# Fitting a minibinder to an acyl-CoA thioesterase

An exposed β-strand edge offers a binder backbone hydrogen bonds, but the partner strand must also suit the side chains around it. On this acyl-CoA thioesterase from Planctomycetota, those neighbours mixed hydrophobic and aromatic groups with carboxylates, which are costly to bury unpaired. All structures and outcomes here came from computer prediction, and none was measured at the bench.

Target sequence: MRRPPQGRYLEHRTHVRVRFQEVDSLQVVWHGHYLSYFEDVRVALGRRYGLRYDDIRNAGLRAPVVHLSCDFLAPARFDDELELRARLFEREEAKIEFHYEVFNVGTAALLATGRTVQVFTDERDELLLTLPPFMCAFYERWRDTMQGSHG

Starting binder: RPLATMVIDFDDDFDSLTLYLRQGDEVRAKRYKVEPADGESPSALVKNPDRLGDFLATRPGARDFLLAR

Predicted structure:
């Protein structure tokens, strides 16, 4: 059972329409395709706030995904319009934590929730144990934009 | 209550991942080795997290495993 997320966060939303190639023979989106939905909205959030793969790489860092989870609450079907929401939570640990929600636009139903965790390594794949200065500066830049409260 | 829960964890060396699916009382798990492409370092997939979905879509049996409800 997953605890509700706590803390300050940046948010981004995007929309997709479920395509035929994303569904199984029952016209339901196969569970693994939610990884692509999460990836799409995570990348869009990163583009909006300056946390693209290239921004991280140019700071001398790598940020591999080490954990992903997804709770499936209701199916998404062919030709549904989905709203994808990503929230990037500020954390003091040396990680990047995203939470996701997938909504059906037509019915307003919550279809799935998700979470990804990335860690930081240097270019030699050595794990960093403290929050990099790049991330400290990133959080400071967006402090006034963040929602939620420090818990 | 979720109908199903999927979890993906990478090992400490970033050279394998474990895919878990919980549905009701059943938990299923499958492990995949993450092999670098020719000319790339080990764990290149993990270093570029935008490719995880594409990787899993091409693994033998991954699509069928992930169709559980």
């Amino acid at each position: 059972m997953r605890r509700p997320p706590q803390g300050r966060y940046l948010e981004h939303r995007t929309h997709v329409r479920v395509r035929f190639q994303e569904v199984d023979s029952l016209q339901v989106v196969w569970h693994g395709h939610y990884l692509s939905y999460f990836e799409d909205v995570r990348v869009a959030l990163g583009r909006r706030y300056g946390l693209r793969y290239d921004d991280i790489r140019n700071a001398g860092l790598r940020a591999p995904v080490v954990h992903l989870s997804c709770d499936f609450l209701a199916p998404a079907r062919f030709d549904d319009e989905l709203e994808l929401r990503a929230r990037l939570f500020e954390r003091e640990e040396a990680k990047i934590e995203f939470h996701y929600e997938v909504f059906n636009v037509g019915t307003a139903a919550l279809l799935a929730t998700g979470r990804t965790v990335q860690v930081f390594t240097d270019e030699r794949d050595e794990l960093l144990l403290t929050l990099p200065p790049f991330m400290c500066a990133f959080y400071e830049r967006w402090r006034d934009t963040m929602q939620g409260s420090h818990g | 209550r979720p109908l199903a829960t999927m979890v993906i964890d990478f090992d400490d060396d970033f050279d394998s991942l474990t895919l878990y699916l919980r549905q009701g009382d059943e938990v299923r798990a499958k492990r995949y080795k993450v092999e670098p492409a020719d000319g790339e370092s080990p764990s290149a997939l993990v270093k570029n997290p935008d490719r995880l979905g594409d990787f899993l879509a091409t693994r033998p049996g991954a699509r069928d495993f992930l169709l559980a409800r």

The 69-residue binder paired its first strand with the target's strand from Val66 to Phe72, while its helices met the target's Trp30, Leu35 and Pro64. Each mutant was built from, and compared with, the best design so far, called the incumbent. Substitutions always refer to the binder.

## Leucine 21 to phenylalanine, lysine 47 to glutamine, asparagine 48 to aspartate, leucine 52 to isoleucine

Leu21, in the second strand, grazed the target's His31. Lys47 and Asn48, at the end of the first helix, brushed its Tyr53, and Leu52, in the second helix, rested on its Leu35.

The mutant was predicted to bind far better and became the incumbent. Phe21 packed against the target's His31, Gln47 against Tyr53, Arg62 and Pro64, and Ile52 against Leu35 and Val65; Asp48 had no steady partner. Fuller packing probably helped, though no single substitution could be credited.

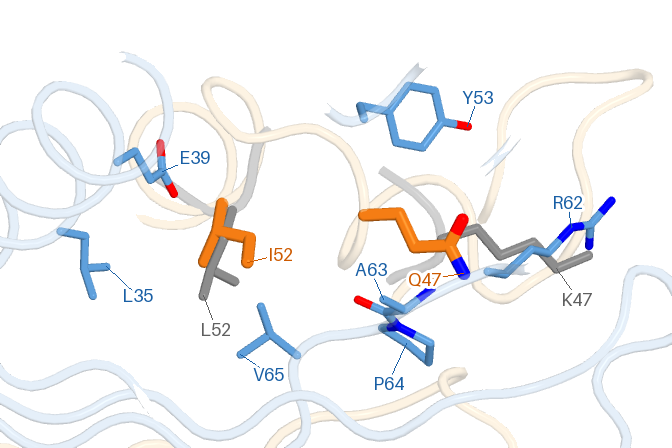
Lysine 47 to glutamine and leucine 52 to isoleucine near the target's Leu35, Tyr53 and Pro64, with old side chains gray, new ones orange and target residues blue. The close-ups each come from a single predicted structure, whose polar contacts are dashed; the text follows the consensus of the predictions, so the two can differ.

## Threonine 5 to valine

Thr5, in the first strand, hydrogen-bonded to the target's Asp71.

Computed binding went down sharply, leaving no reliable pose. Valine has nearly threonine's shape but lacks its hydroxyl, so the polar bond was probably important.

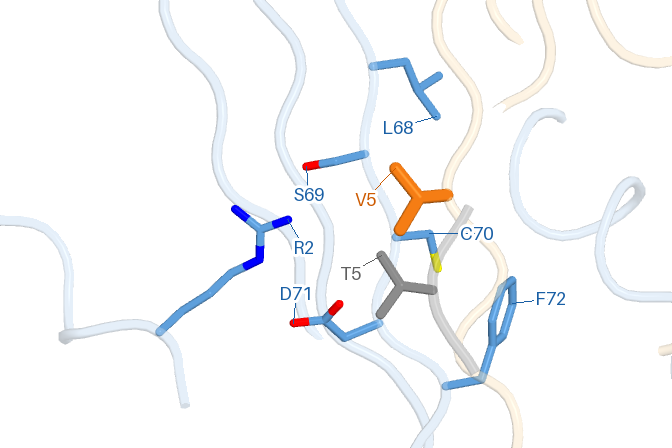
Threonine 5 to valine, laid onto the earlier pose beside the target's Asp71.

## Threonine 5 to lysine, alanine 62 to methionine

Thr5 was exchanged again, along with Ala62, which lay in the third helix at the fringe of the target's Trp30.

The modelled interaction got much weaker, and the binder could not be placed with confidence. Lysine might have paired with the target's Asp71, but perhaps could not replace a short hydroxyl contact. Met62 may also have contributed.

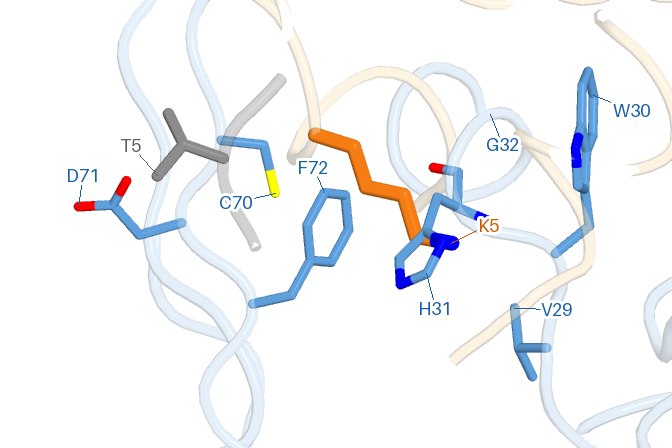
Threonine 5 to lysine, overlaid on the earlier pose near the target's Cys70, Asp71 and Phe72.

## Leucine 3 to glutamate, phenylalanine 14 to asparagine, leucine 66 to phenylalanine, leucine 67 to isoleucine

Leu3 paired with the target's Phe72 backbone and touched Leu73, while Phe14, in a loop, covered its Pro64. Near the binder's tail, Leu66 met the target's Trp30 and His31, and Leu67 its Asp24 and Leu26.

These substitutions were predicted to impair binding severely. Glu3 kept the old contacts and Phe66 packed on the target's Trp30 and His31, though without the backbone hydrogen bond. Asn14 and Ile67 disengaged, suggesting that lost hydrophobic cover was part of the cost.

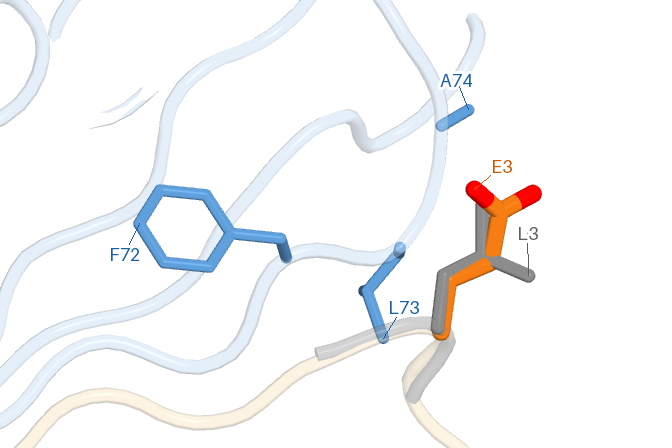
Leucine 3 to glutamate beside the target's Phe72, Leu73 and Ala74.

## Methionine 6 to arginine, alanine 57 to asparagine, arginine 63 to lysine, leucine 66 to isoleucine

Met6 reached from the first strand to the target's Leu35 and Phe72. The helical residues Ala57, Arg63 and Leu66 surrounded its Trp30.

Predicted binding was far worse, with no dependable complex. Burying arginine among hydrophobic groups was a plausible cause, as was disturbing the packing around the tryptophan.

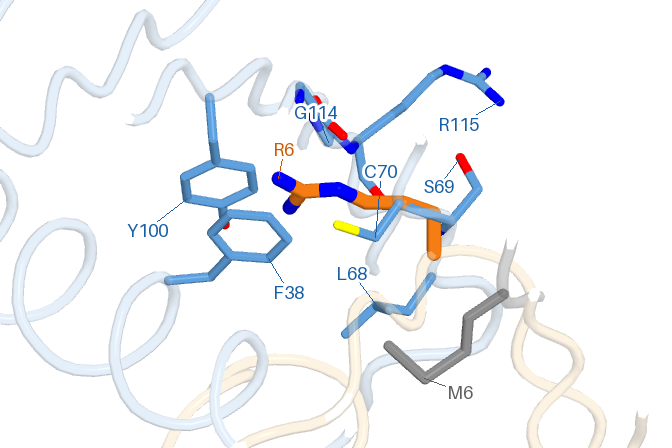
Methionine 6 to arginine, placed on the earlier pose near the target's Phe38, Leu68 and Cys70.

## Aspartate 50 to tryptophan, glycine 53 to tyrosine

In the second helix, Asp50 sat near the like charges of the target's Glu39 and Asp40, and Gly53 bonded through its backbone to Glu39.

Computed binding went down. The new tryptophan lay on the target's Ser36 and the new tyrosine on Gly32, but Ile52 left the target's Val65. The bulky rings may have shifted the helix, outweighing any relief of charge repulsion.

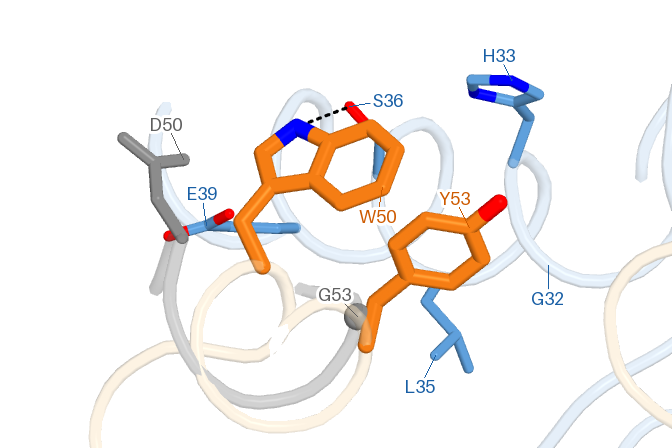
Aspartate 50 to tryptophan and glycine 53 to tyrosine near the target's Gly32, Ser36 and Glu39, with the old binder laid onto the new pose.

## Alanine 4 to leucine, serine 43 to proline, arginine 51 to methionine, alanine 57 to glycine

Ala4 lay against the target's Phe72, and Ser43, in the first helix, hydrogen-bonded to its Asp125. Arg51 skimmed the target's Glu39, and Ala57 touched its Trp30.

This mutant was predicted to bind far worse and had no convincing pose. Leucine may have crowded the strand pairing, while proline and glycine can both destabilize helices.

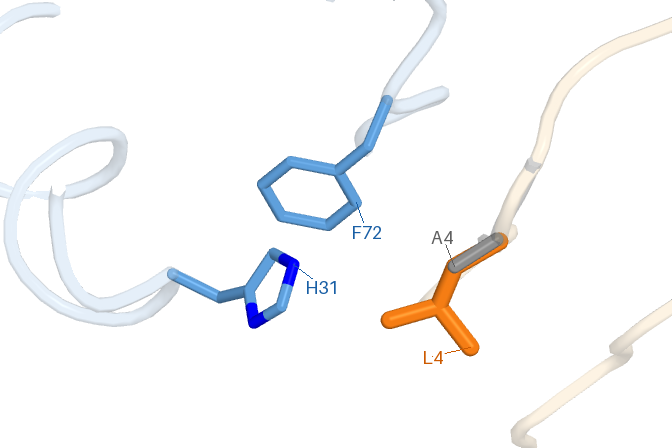
Alanine 4 to leucine beside the target's His31 and Phe72.

## Valine 7 to isoleucine, phenylalanine 10 to asparagine, phenylalanine 14 to glutamine, aspartate 50 to tyrosine

Val7 only brushed the target's strand, whereas Phe10 and Phe14 covered its Pro64, Val65 and Val66. Asp50 faced its acidic helix.

The modelled interaction weakened greatly. Ile7 remained peripheral, Tyr50 found the target's Val43, and Asn10 kept the strand pairing, but Gln14 lost contact and Val46 left the target's Pro64. Amides were probably poor replacements for aromatic rings on this nonpolar patch.

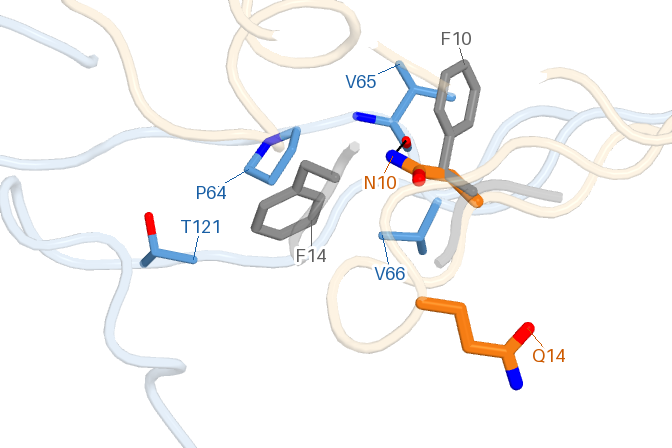
Phenylalanine 10 to asparagine and phenylalanine 14 to glutamine near the target's Pro64, Val65 and Val66.

## Phenylalanine 21 to threonine, valine 46 to phenylalanine, isoleucine 52 to tryptophan, leucine 56 to methionine

Phe21 touched the target's His31, Val46 its Pro64 and Val65 backbone, and Ile52 its Leu35 and Val65. Leu56 lay at the margin of its Trp30 and Leu35.

Binding was predicted to be worse. Thr21 and Met56 made no lasting contact, Phe46 lost the backbone bond, and Trp52 kept only the target's Val65. Arg63 also left the target's Trp30, so the larger rings may have displaced the helices.

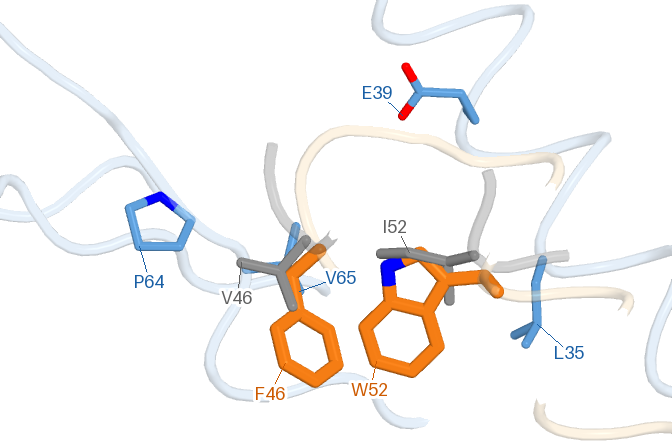
Valine 46 to phenylalanine and isoleucine 52 to tryptophan near the target's Leu35, Pro64 and Val65.

## Arginine 1 to lysine, alanine 57 to serine

Arg1 had no steady partner, and Ala57 packed on the target's Trp30.

The pair was predicted to impair binding. Lys1 remained free and Ser57 still touched the tryptophan, although Gly53 lost its bond to the target's Glu39. A hydroxyl may have suited the ring less than a methyl did, but the contacts gave no clear explanation.

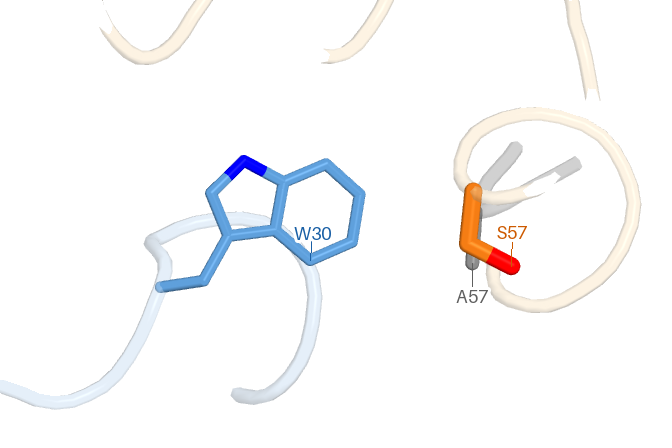
Alanine 57 to serine against the target's Trp30.

## Proline 49 to leucine, leucine 67 to methionine

Pro49, at the start of the second helix, touched the target's Val43, and Leu67 its Asp24 and Leu26.

Computed binding went up, and this mutant replaced the incumbent. Leu49 settled among the target's Leu35, Phe38, Glu39, Arg42 and Thr116, and its backbone hydrogen-bonded to Glu39, plausibly through the amide hydrogen that proline lacks. Met67 made only glancing contacts, so filling this pocket was the likelier cause, though it was not tested alone.

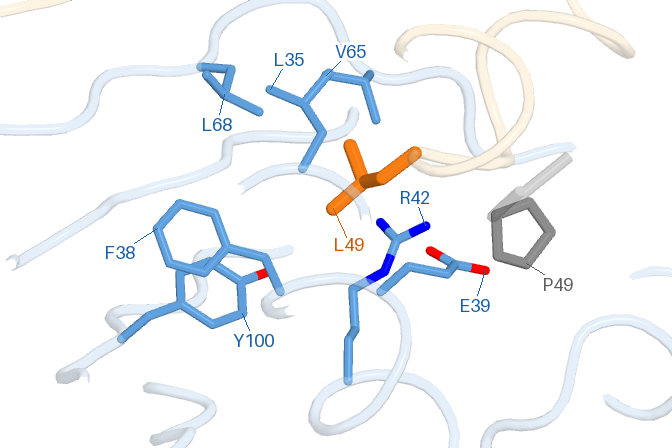
Proline 49 to leucine among the target's Leu35, Phe38, Glu39 and Arg42, with the old binder laid onto the new pose.

## Glycine 53 to serine

Gly53 now made only faint contact with the target's Leu35.

Predicted binding was essentially unchanged, and glycine stayed. Ser53 bonded to the target's Gly32 backbone and packed on Leu35, while Ile52 lost the target's Val65. Gains and losses may have cancelled.

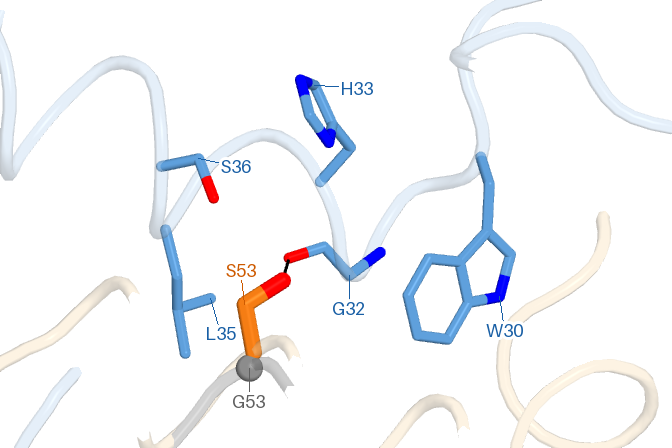
Glycine 53 to serine near the target's Gly32 and Leu35.

## Phenylalanine 65 to methionine

Phe65, in the third helix, had no regular contact with the target.

The modelled interaction got stronger, making this mutant the incumbent. Met65 also lacked a partner, but Phe21 reached the target's Phe72, and the backbones of Leu66 and Ala68 gained bonds to its His31 and Asp24, respectively. The effect was presumably indirect, with flexible methionine letting nearby residues settle.

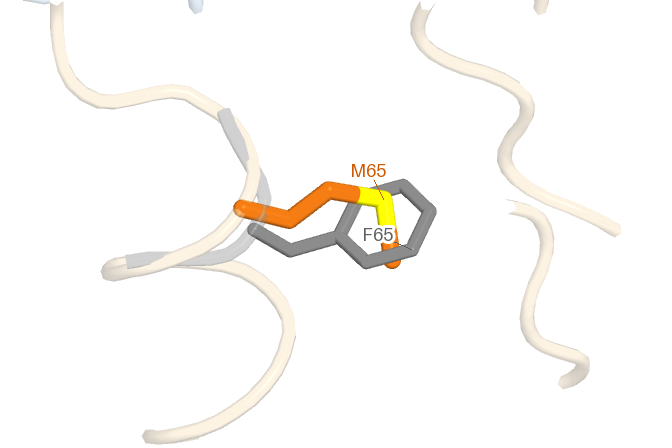
Phenylalanine 65 to methionine, with no target residue close enough to draw.

## Methionine 6 to leucine

Met6 paired with the target's Cys70 backbone and packed on its Leu35 and Phe72.

Computed binding held about level, and methionine was retained. Leu6 preserved the pairing and traded the target's Leu35 for Leu68, suggesting that either medium-sized hydrophobic chain could serve.

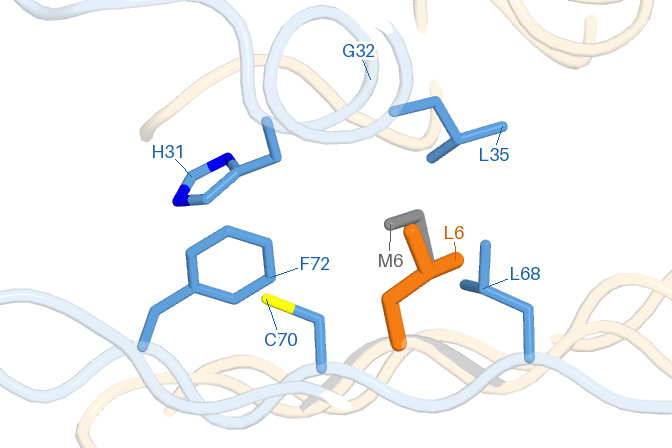
Methionine 6 to leucine among the target's Leu35, Leu68, Cys70 and Phe72.

## Proline 2 to serine, phenylalanine 14 to leucine, leucine 49 to isoleucine, arginine 63 to proline

Pro2 rested on the target's Asp71 and Leu73, and Phe14 now spanned its Pro64, Val66, Val119 and Thr121. Leu49 filled the pocket, and Arg63 lay against the target's Trp30.

The mutant was predicted to bind far worse, and no trustworthy pose emerged. Proline may have disrupted the third helix, or β-branched isoleucine may have fitted the pocket poorly; the causes could not be separated.

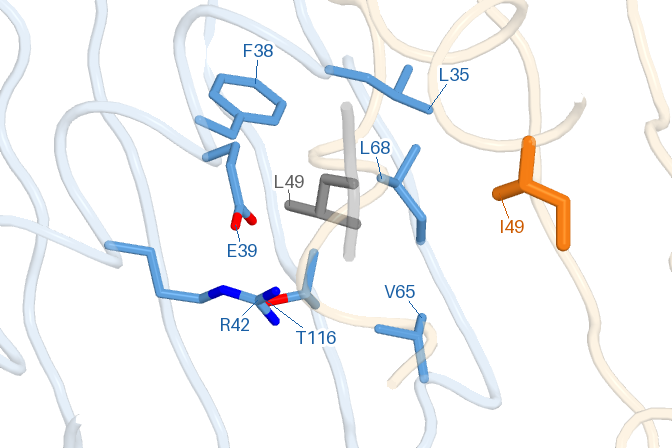
Leucine 49 to isoleucine, set on the earlier pose among the target's Leu35, Phe38 and Glu39.

## Proline 2 to asparagine, leucine 49 to tyrosine

Pro2 sat just before the paired strand, on the target's Asp71 and Leu73, and Leu49 occupied the pocket beside its Phe38.

Computed binding fell steeply. Asn2 hydrogen-bonded to the target's Asp71 but left Leu73, and Tyr49 touched only Glu39. Phe14 also lost the target's Val119 and Thr121. Tyrosine was probably too large for the pocket, although Asn2 may have shared the blame.

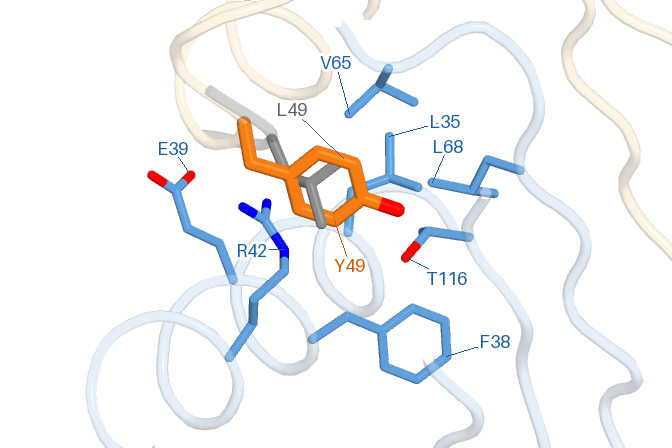
Leucine 49 to tyrosine near the target's Phe38, Glu39 and Arg42.

## The resulting design

The best design carried Phe21, Gln47, Asp48, Leu49, Ile52, Met65 and Met67. It was predicted to bind far better than the starting binder, with a confidently modelled interface.

Final sequence: RPLATMVIDFDDDFDSLTLYFRQGDEVRAKRYKVEPADGESPSALVQDLDRIGDFLATRPGARDMLMAR

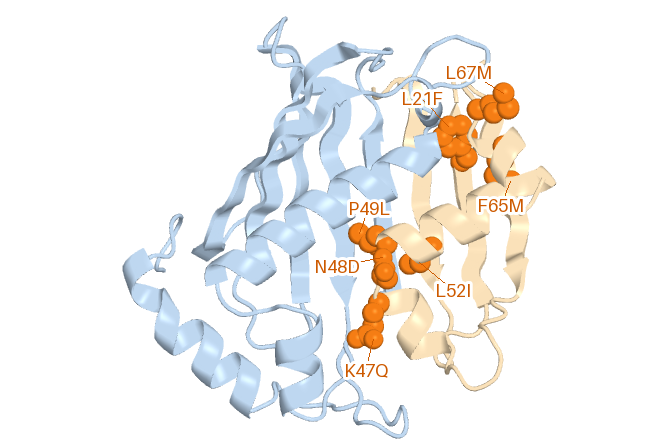
The final complex, with the target pale blue, the binder pale orange and side chains that differ from the start as orange spheres.

## What this target wants from a binder

The predictions favored a strand paired with the target's Val66 to Phe72, carrying threonine at binder position 5 for the target's Asp71 and methionine or leucine at position 6. They favored phenylalanines at 10 and 14 over the target's Pro64 to Val66, and leucine at 49 in the pocket by its Leu35 and Phe38. Phe21 and Gln47 extended the packing, Ala57, Arg63 and Leu66 enclosed the target's Trp30, and methionine was preferred to phenylalanine at 65.

The predictions disfavored losing the hydroxyl at 5. Evidence from combined substitutions, and therefore less certain, also argued against polar groups on the hydrophobic patches, large rings at 46, 49, 50, 52 or 53, and new prolines in the helices.